# Side-chain preferences of a minibinder for a Streptomyces oxidoreductase

The target was an SDR family NAD(P)-dependent oxidoreductase from Streptomyces mirabilis, possibly a single domain of the protein.

Target sequence: MSRVFTPVLAANGGGAIVNIASSASWFVFPGNGAYGVSKSALWSMGNALRQELAGQGTRVTSVHLGAADTDMMKGYDVPKMDPADVARITLDGVESDAFEVVVDEFTAMVKASLAEDPREFDKRFQRFLNA

Starting 72-residue minibinder: QSLIELIPKFLFLRILKPKGQDYDLSDVSFNYDGKEFILEHDDGIKVTFDADEDGDVITLTDENGKQYIIIQ

The predicted pose of the binder on its target:
């Protein structure tokens, strides 16, 4: 029986949706297009559901992880997070009703690039790869 | 460990946190039989989540009926 846990969760009146998304929602390496489509769709669906389910008290948190698990990212000097740290950060986000959790610096850089001209981001990214 | 296994463990730790002790995963027993996650701390506190897995969607339901829907 979860007496201590119950008051916190029951206070929401609904459920919690957690989308395990990716930096691939926002930036896709060549060859990773299908994965990128799926993660972009998950991000967009989460945004839509958040608005539509708010009335029932259901909260939606999108968690965006770096693309460290793809073959294309292996060999790049990108920070690697322990899955336990990912889970902890995820639940912190859910409890704080965060709309979006960006887990690592690479993913944050990729998200920020959406506000840029894609041609200019491409130039900056090529320098990152060549550094 | 996958997020499907880790999220119930961390939810359980958050249940324990108000008891004024530093809890961690090493003190938590975890059992999953394909339908339920059963978690128990060394001090005897126990929680059960019903688990339903359908493709990329995992639904965890606590004892009060609150659902956590994890989409991967």
């Amino acid at each position: 029986m979860s007496r201590v846990f119950t008051p916190v969760l029951a206070a929401n009146g609904g459920g919690a949706i957690v989308n395990i998304a990716s930096s691939a929602s926002w930036f896709v390496f060549p060859g990773n297009g299908a994965y990128g489509v799926s993660k972009s769709a998950l991000w967009s669906m989460g945004n839509a559901l958040r608005q539509e389910l708010a009335g029932q008290g259901t909260r939606v948190t999108s968690v965006h992880l770096g693309a460290a698990d793809t073959d294309m990212m292996k060999g790049y000097d990108v920070p690697k997070m322990d899955p336990a740290d990912v889970a902890r950060i995820t639940l912190d986000g859910v409890e704080s009703d965060a709309f979006e959790v960006v887990v690592d610096e690479f993913t944050a850089m990729v998200k920020a690039s959406l506000a840029e001209d894609p041609r200019e981001f491409d130039k900056r990214f090529q320098r990152f790869l060549n550094a | 460990q996958s997020l499907i296994e880790l999220i119930p463990k961390f939810l359980f730790l958050r249940i324990l946190k108000p008891k004024g002790q530093d809890y961690d995963l090493s003190d938590v027993s975890f059992n999953y039989d394909g339908k339920e996650f059963i978690l128990e701390h060394d001090d005897g506190i126990k929680v059960t989540f019903d688990a339903d897995e359908d493709g990329d969607v995992i639904t965890l339901t606590d004892e009060n009926g609150k659902q956590y829907i994890i989409i991967q």

The site centred on a target strand (Ala16 to Ile20) and a target helix (Pro83 to Glu95). The binder's fifth strand paired with the former, and its first helix lay against the latter. Nothing was measured: all structures and outcomes were computational predictions. Each trial made replacements in the binder and was compared with the best design so far, the current lead.

## Loops, strand pairing and the helix face

Trial 1 made the replacement Glu63Lys at a loop position with no steady target contact. Affinity was expected to stay about the same. The lysine formed no lasting contact either, which probably explained why charge reversal was tolerated.

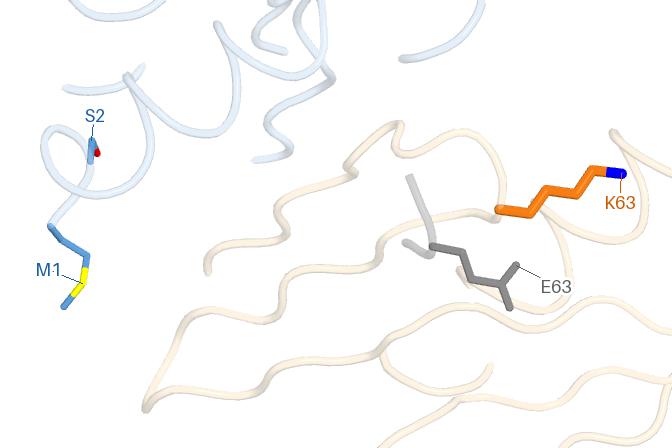
Glu63Lys near target Met1 and Ser2, with the old side chain in gray, the new in orange and target residues in blue. These views use one predicted model apiece and draw its polar contacts as dashes; the text counts only contacts that most of the models share.

Trial 2 combined Leu3Lys and Phe10Asp in the first helix, where Leu3 had touched target Ile20, Val86 and Ala87, and Phe10 target Ala84, Ala87 and Arg88. The pair was expected to reduce affinity greatly. No reliable complex emerged, plausibly because charges now faced largely nonpolar surfaces.

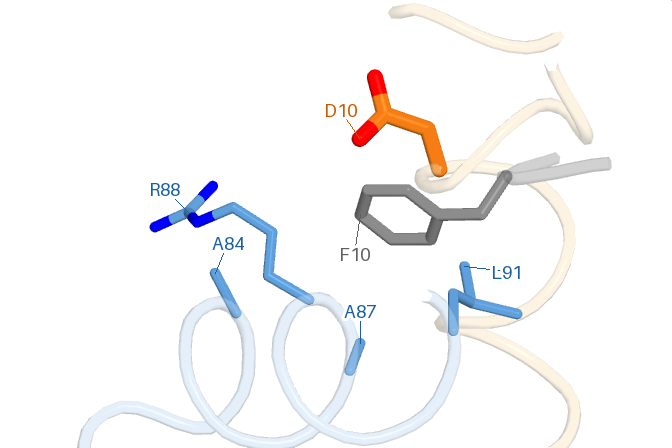
Phe10Asp beside target Ala84, Ala87, Arg88 and Leu91.

Trial 3 introduced Gln1Leu and Ile71Met. Gln1 had grazed target Pro83, while Ile71, in the fifth strand, had touched target Leu42 and formed backbone hydrogen bonds with target Val18 and Ile20. Little change in affinity was expected. Both positions kept their contacts, and Met71 also reached target Phe5 and Met45, without evident benefit.

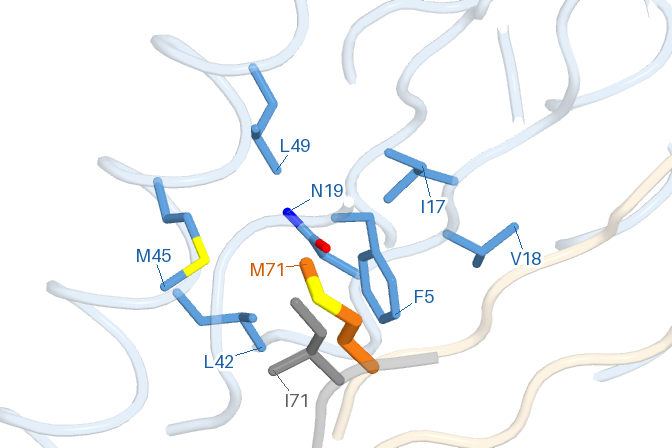
Ile71Met among target Phe5, Val18, Leu42 and Met45.

In trial 4, Leu3Tyr enlarged the helix residue resting on target Ile20, Val86 and Ala87. Expected affinity was essentially unchanged. Tyrosine retained those neighbours and hydrogen-bonded to target Thr90, suggesting room for a ring but little net reward for the added bond.

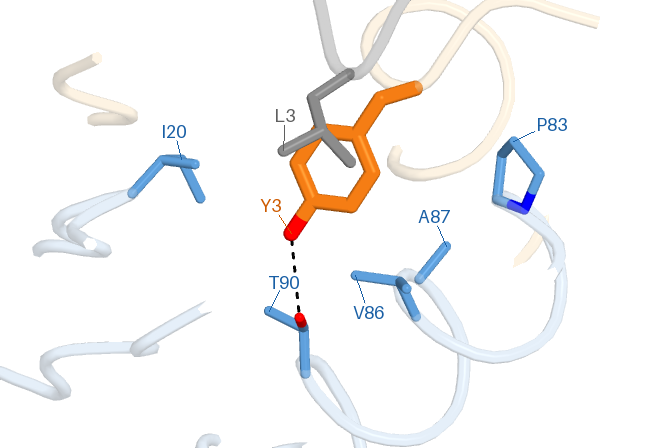
Leu3Tyr with target Ile20, Val86, Ala87 and Thr90.

Trial 5 tested Phe10Glu, replacing the ring that lay on target Ala84, Ala87 and Arg88. This was expected to enhance affinity, and the variant became the current lead. Glu10 lay against target Ala87, Arg88 and Leu91. Binder Ile7 gained target Ile20 and Ala87, and binder Ile15 reached target Glu95, although some strand contacts were lost. Glutamate's methylenes probably supplied packing while its charge complemented target Arg88, though no salt bridge was modelled.

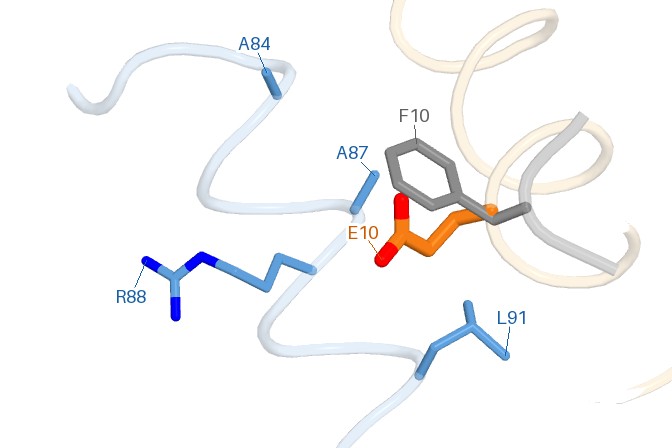
Phe10Glu beside target Ala84, Ala87, Arg88 and Leu91.

Trial 6 made Leu6Ile at a helix position touching target Pro83 and Ala84. A reduction in affinity was expected. Ile6 exchanged target Ala84 for Ala87, which binder Leu3 no longer touched, so the altered shape may have disturbed neighbouring packing.

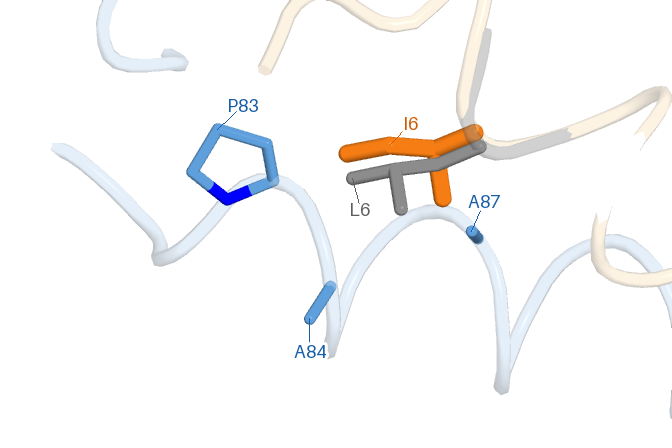
Leu6Ile with target Pro83, Ala84 and Ala87.

## The helix pair and its surroundings

Trial 7 paired Arg14Glu with Ile69Tyr. In the binder helix, Arg14 had formed salt bridges with target Asp92 and Glu95, hydrogen-bonded to the backbone of target Arg88 and leaned on target Leu91. In the strand, Ile69 had touched target Phe5 and paired with target Ala16 and Val18. Expected affinity fell sharply, and the binder could not be placed with confidence. Repulsion from the target carboxylates was a likely cause, but the bulkier tyrosine could have contributed.

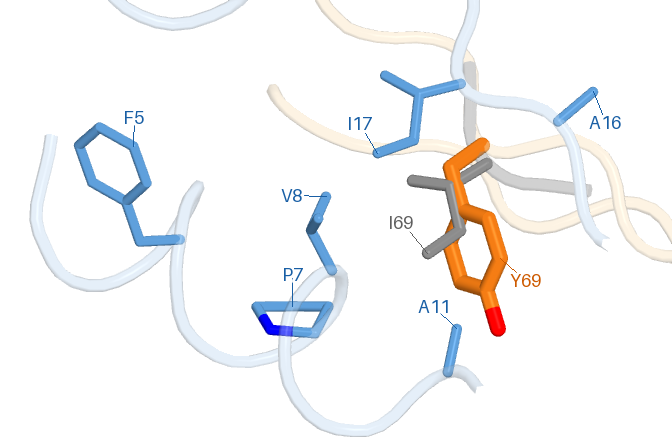
Ile69Tyr near target Phe5, Val8, Ala16 and Ile17.

In trial 8, Glu10Gln neutralized the side chain lying on target Ala87, Arg88 and Leu91. It was expected to reduce affinity. Of these contacts, Gln10 kept only Leu91. Because glutamine and glutamate are nearly the same size, the comparison suggested that the negative charge mattered.

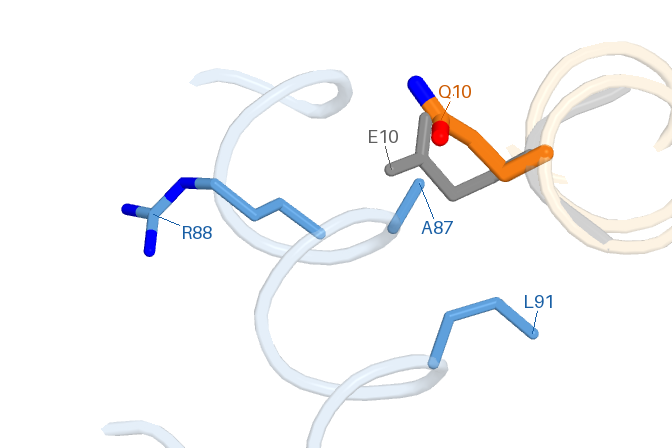
Glu10Gln beside target Ala87, Arg88 and Leu91.

Trial 9 combined Gln1Asn and Leu3Met, where Gln1 had brushed target Pro83 and Leu3 had contacted target Val86 and Ala87. Together they were expected to reduce affinity. Asn1 had no steady partner, Met3 traded target Ala87 for Pro83, and binder Ile15 lost target Glu95. The helix may have sat less snugly, though neither replacement was tested alone.

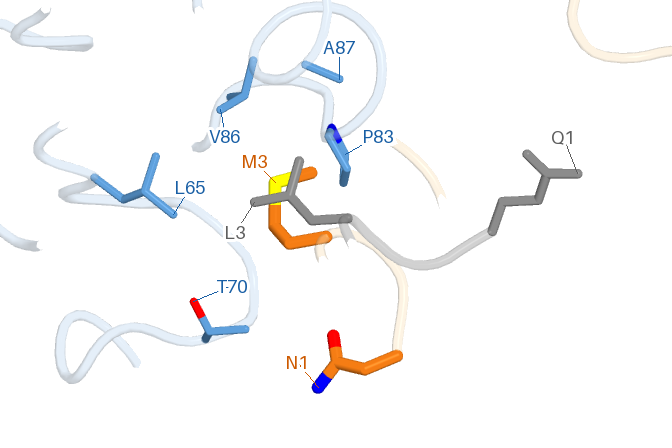
Leu3Met and Gln1Asn near target Pro83, Val86 and Ala87.

Trial 10 shortened two helix side chains through Glu10Asp and Leu11Ser. Both original residues had touched target Leu91, and Glu10 also target Ala87 and Arg88. A large loss of affinity was expected. The binding geometry became uncertain, perhaps because the shorter, polar groups could not cover target Leu91.

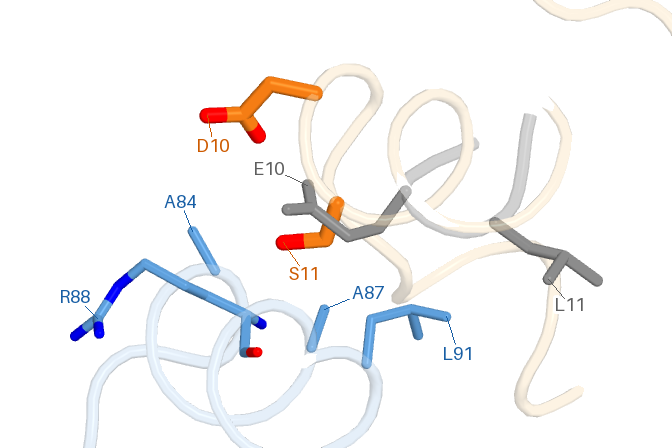
Glu10Asp and Leu11Ser, overlaid on the current lead's pose, with target Ala87, Arg88 and Leu91.

Trial 11 introduced Glu10Thr and Arg14Ser, replacing the glutamate beside target Arg88 and the arginine bridging target Asp92 and Glu95. The combination was expected to reduce affinity markedly. Thr10 retained target Ala87 and Leu91 but not Arg88, while Ser14 touched target Leu91 and hydrogen-bonded to target Glu95. These small neutral residues apparently could not substitute for the charged pair.

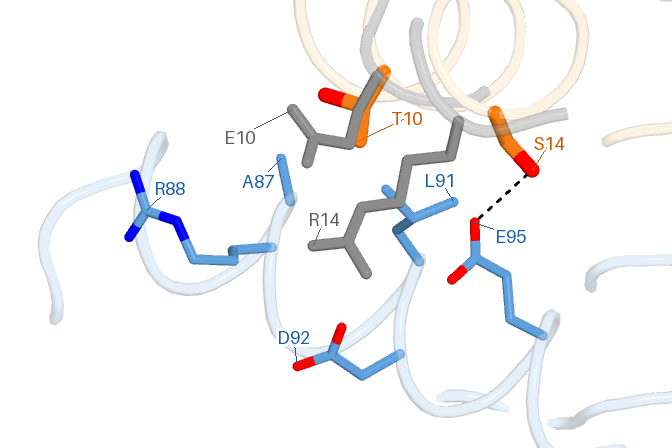
Arg14Ser and Glu10Thr with target Arg88, Leu91, Asp92 and Glu95.

Trial 12 made the single replacement Leu11Thr in the helix, opposite target Leu91, which the leucine had touched. Expected affinity dropped steeply, and no dependable binding mode remained. Threonine is shorter, more polar and less favourable in helices, so it may have weakened both the hydrophobic contact and the helix itself.

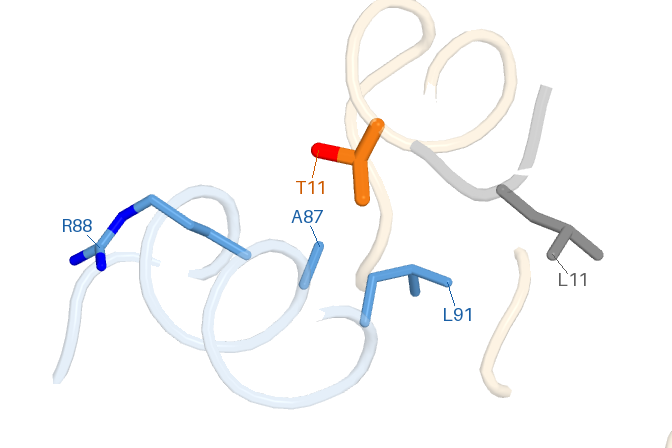
Leu11Thr, overlaid on the current lead's pose, with target Ala87, Arg88 and Leu91.

Trial 13 combined Glu10Gln and Arg14Lys at the positions that had contacted target Arg88 and Leu91 and, through the arginine, target Asp92 and Glu95. They were expected to reduce affinity greatly. The complex was not confidently modelled. Since Glu10Gln alone had cost less, the lysine probably added to the loss despite keeping the positive charge.

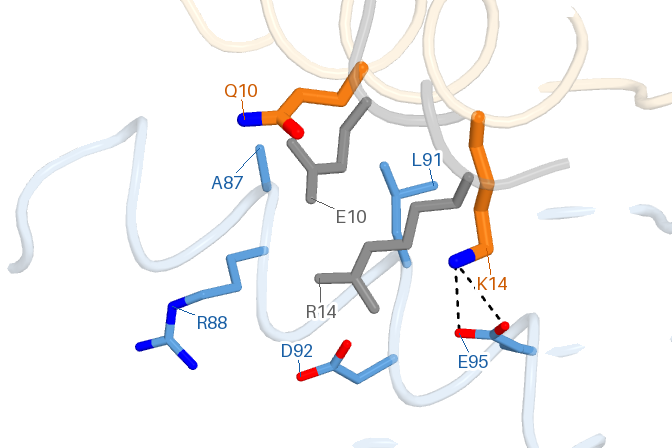
Arg14Lys and Glu10Gln near target Arg88, Leu91, Asp92 and Glu95.

Trial 14 joined Arg14Met to Lys66Glu. Arg14 had engaged target Asp92 and Glu95, and Lys66, in the fifth strand, had touched target Gly15. Much lower affinity was expected, with no trustworthy placement of the binder. Methionine's inability to form salt bridges offered one explanation, although the strand's charge reversal could not be excluded.

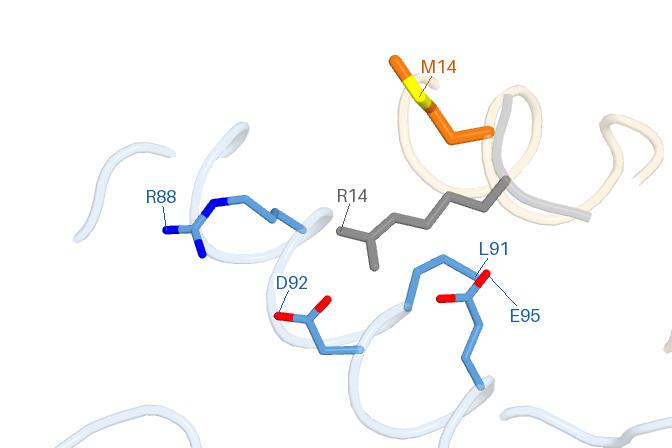
Arg14Met, overlaid on the current lead's pose, with target Arg88, Leu91, Asp92 and Glu95.

## The ends of the binder helix

Trial 15 made Ile15Tyr and His41Ser. Ile15 had rested on target Glu95, whereas His41, in the second strand, had no steady target contact. The pair was expected to enhance affinity, and both entered the current lead. Tyr15 lightly touched target Arg59, Leu91, Val94 and Glu95, Ser41 stayed out of contact, and binder Tyr68 gained target Gly15. Broader coverage by the ring may have helped, but such faint contacts did not establish which replacement was responsible.

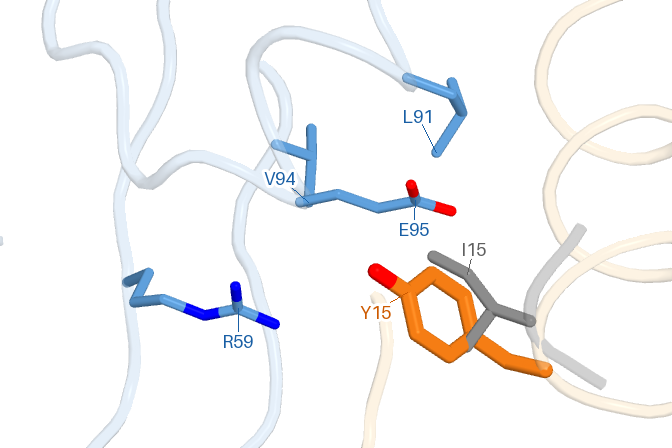
Ile15Tyr among target Arg59, Leu91, Val94 and Glu95.

In trial 16, Leu6Val shortened the residue on target Pro83 and Ala84. No appreciable change in affinity was expected, and leucine was retained. Val6 kept both contacts and added target Ala87. As valine and isoleucine are both beta-branched, branching alone seemed unlikely to explain the Leu6Ile result, although the lead had changed in between.

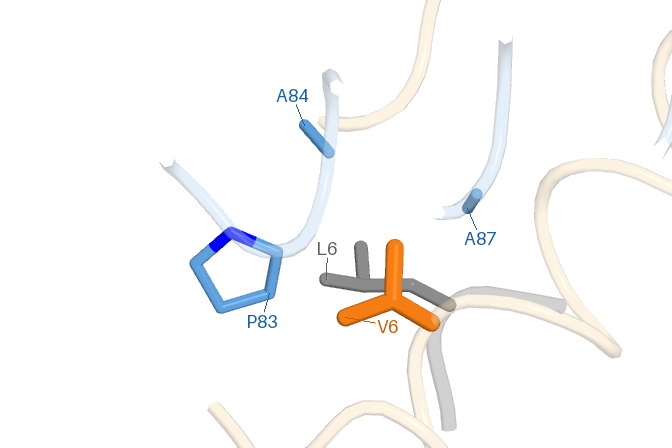
Leu6Val with target Pro83, Ala84 and Ala87.

Trial 17 tested Arg14Lys alone, replacing the arginine that contacted target Arg88, Leu91, Asp92 and Glu95. This was expected to reduce affinity severely. Lys14 merely rested against target Glu95, without the salt bridges or backbone hydrogen bond. The site probably required arginine's guanidinium group, which can engage several acceptors at once.

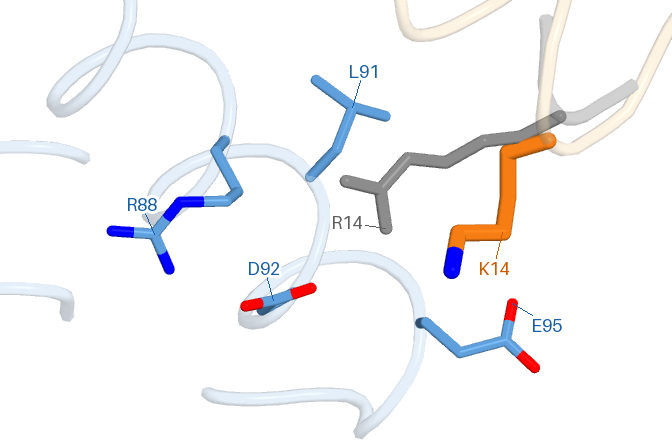
Arg14Lys beside target Arg88, Leu91, Asp92 and Glu95.

## The surface beside the paired strands

Trial 18 combined Asp24Ser, in a loop without steady target contact, with Tyr68Phe, at a strand position touching target Gly15 and Ala16. Enhanced affinity was expected, and both were carried forward. The binder shifted, and Phe68 settled among target Phe5, Ala16, Val18 and Leu91, while Ser24 remained unengaged. Binder Leu3 and Ile4 reached target Ile20, and binder Tyr15 reached target Val8. Removing the hydroxyl probably let the ring enter a nonpolar recess.

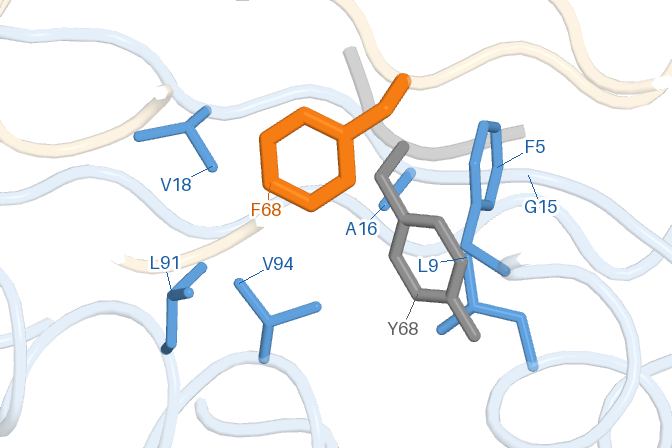
Tyr68Phe among target Phe5, Ala16, Val18 and Leu91.

Trial 19 paired Glu36Gln, at another loop position lacking steady contact, with Phe68Tyr, on the ring lodged among target Phe5, Ala16, Val18 and Leu91. The replacements were expected to reduce affinity. The binder shifted again, Tyr68 kept only target Ala16, and Gln36 found no partner. This reversal supported a penalty for burying the hydroxyl, although each comparison included a loop replacement.

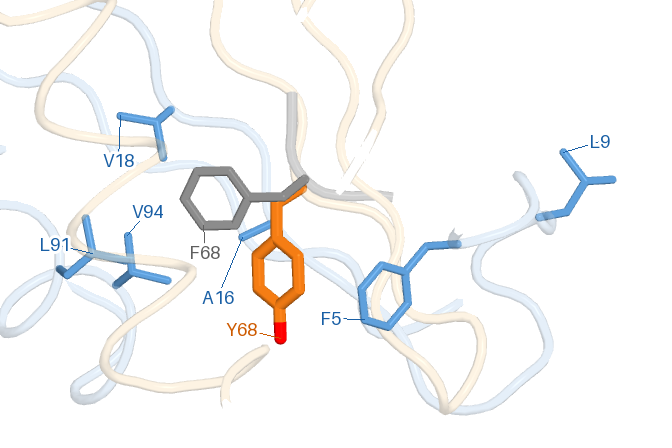
Phe68Tyr near target Phe5, Ala16, Val18 and Leu91.

## The whole interface

The best design came from trial 18 and carried Phe10Glu, Ile15Tyr, Asp24Ser, His41Ser and Tyr68Phe. Its interface was confidently modelled, and its expected affinity was far above that of the starting design.

Final sequence: QSLIELIPKELFLRYLKPKGQDYSLSDVSFNYDGKEFILESDDGIKVTFDADEDGDVITLTDENGKQFIIIQ

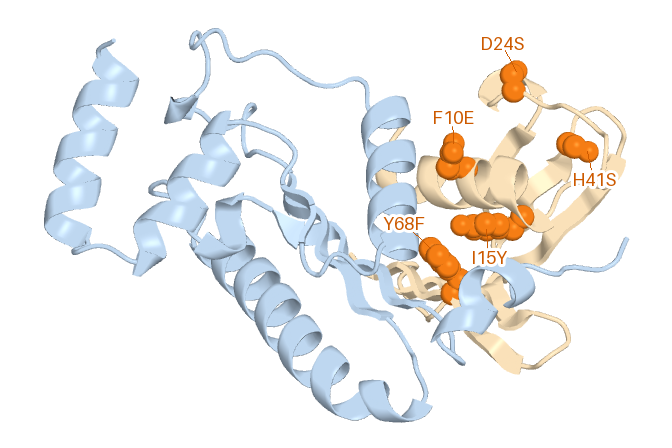
The final complex, with the target in pale blue, the binder in pale orange and side chains differing from the start as orange spheres.

The predictions favoured a binder strand, through residues 67, 69 and 71, backbone-paired with target Ala16, Val18 and Ile20, and a binder helix laid along the target helix. The clearest side-chain preferences were arginine at binder position 14, for target Asp92 and Glu95, and leucine at 11, against target Leu91. Glutamate was preferred at 10, beside target Arg88, and probably phenylalanine at 68, in the nonpolar recess. Tyrosine at 15 had less direct support. Binder position 3 accepted leucine or tyrosine, 6 leucine or valine, and 71 isoleucine or methionine. The predictions disfavoured replacing binder Arg14, even with lysine, as well as small polar residues at 11, glutamine at 10, isoleucine at 6 and, most likely, a ring hydroxyl at 68.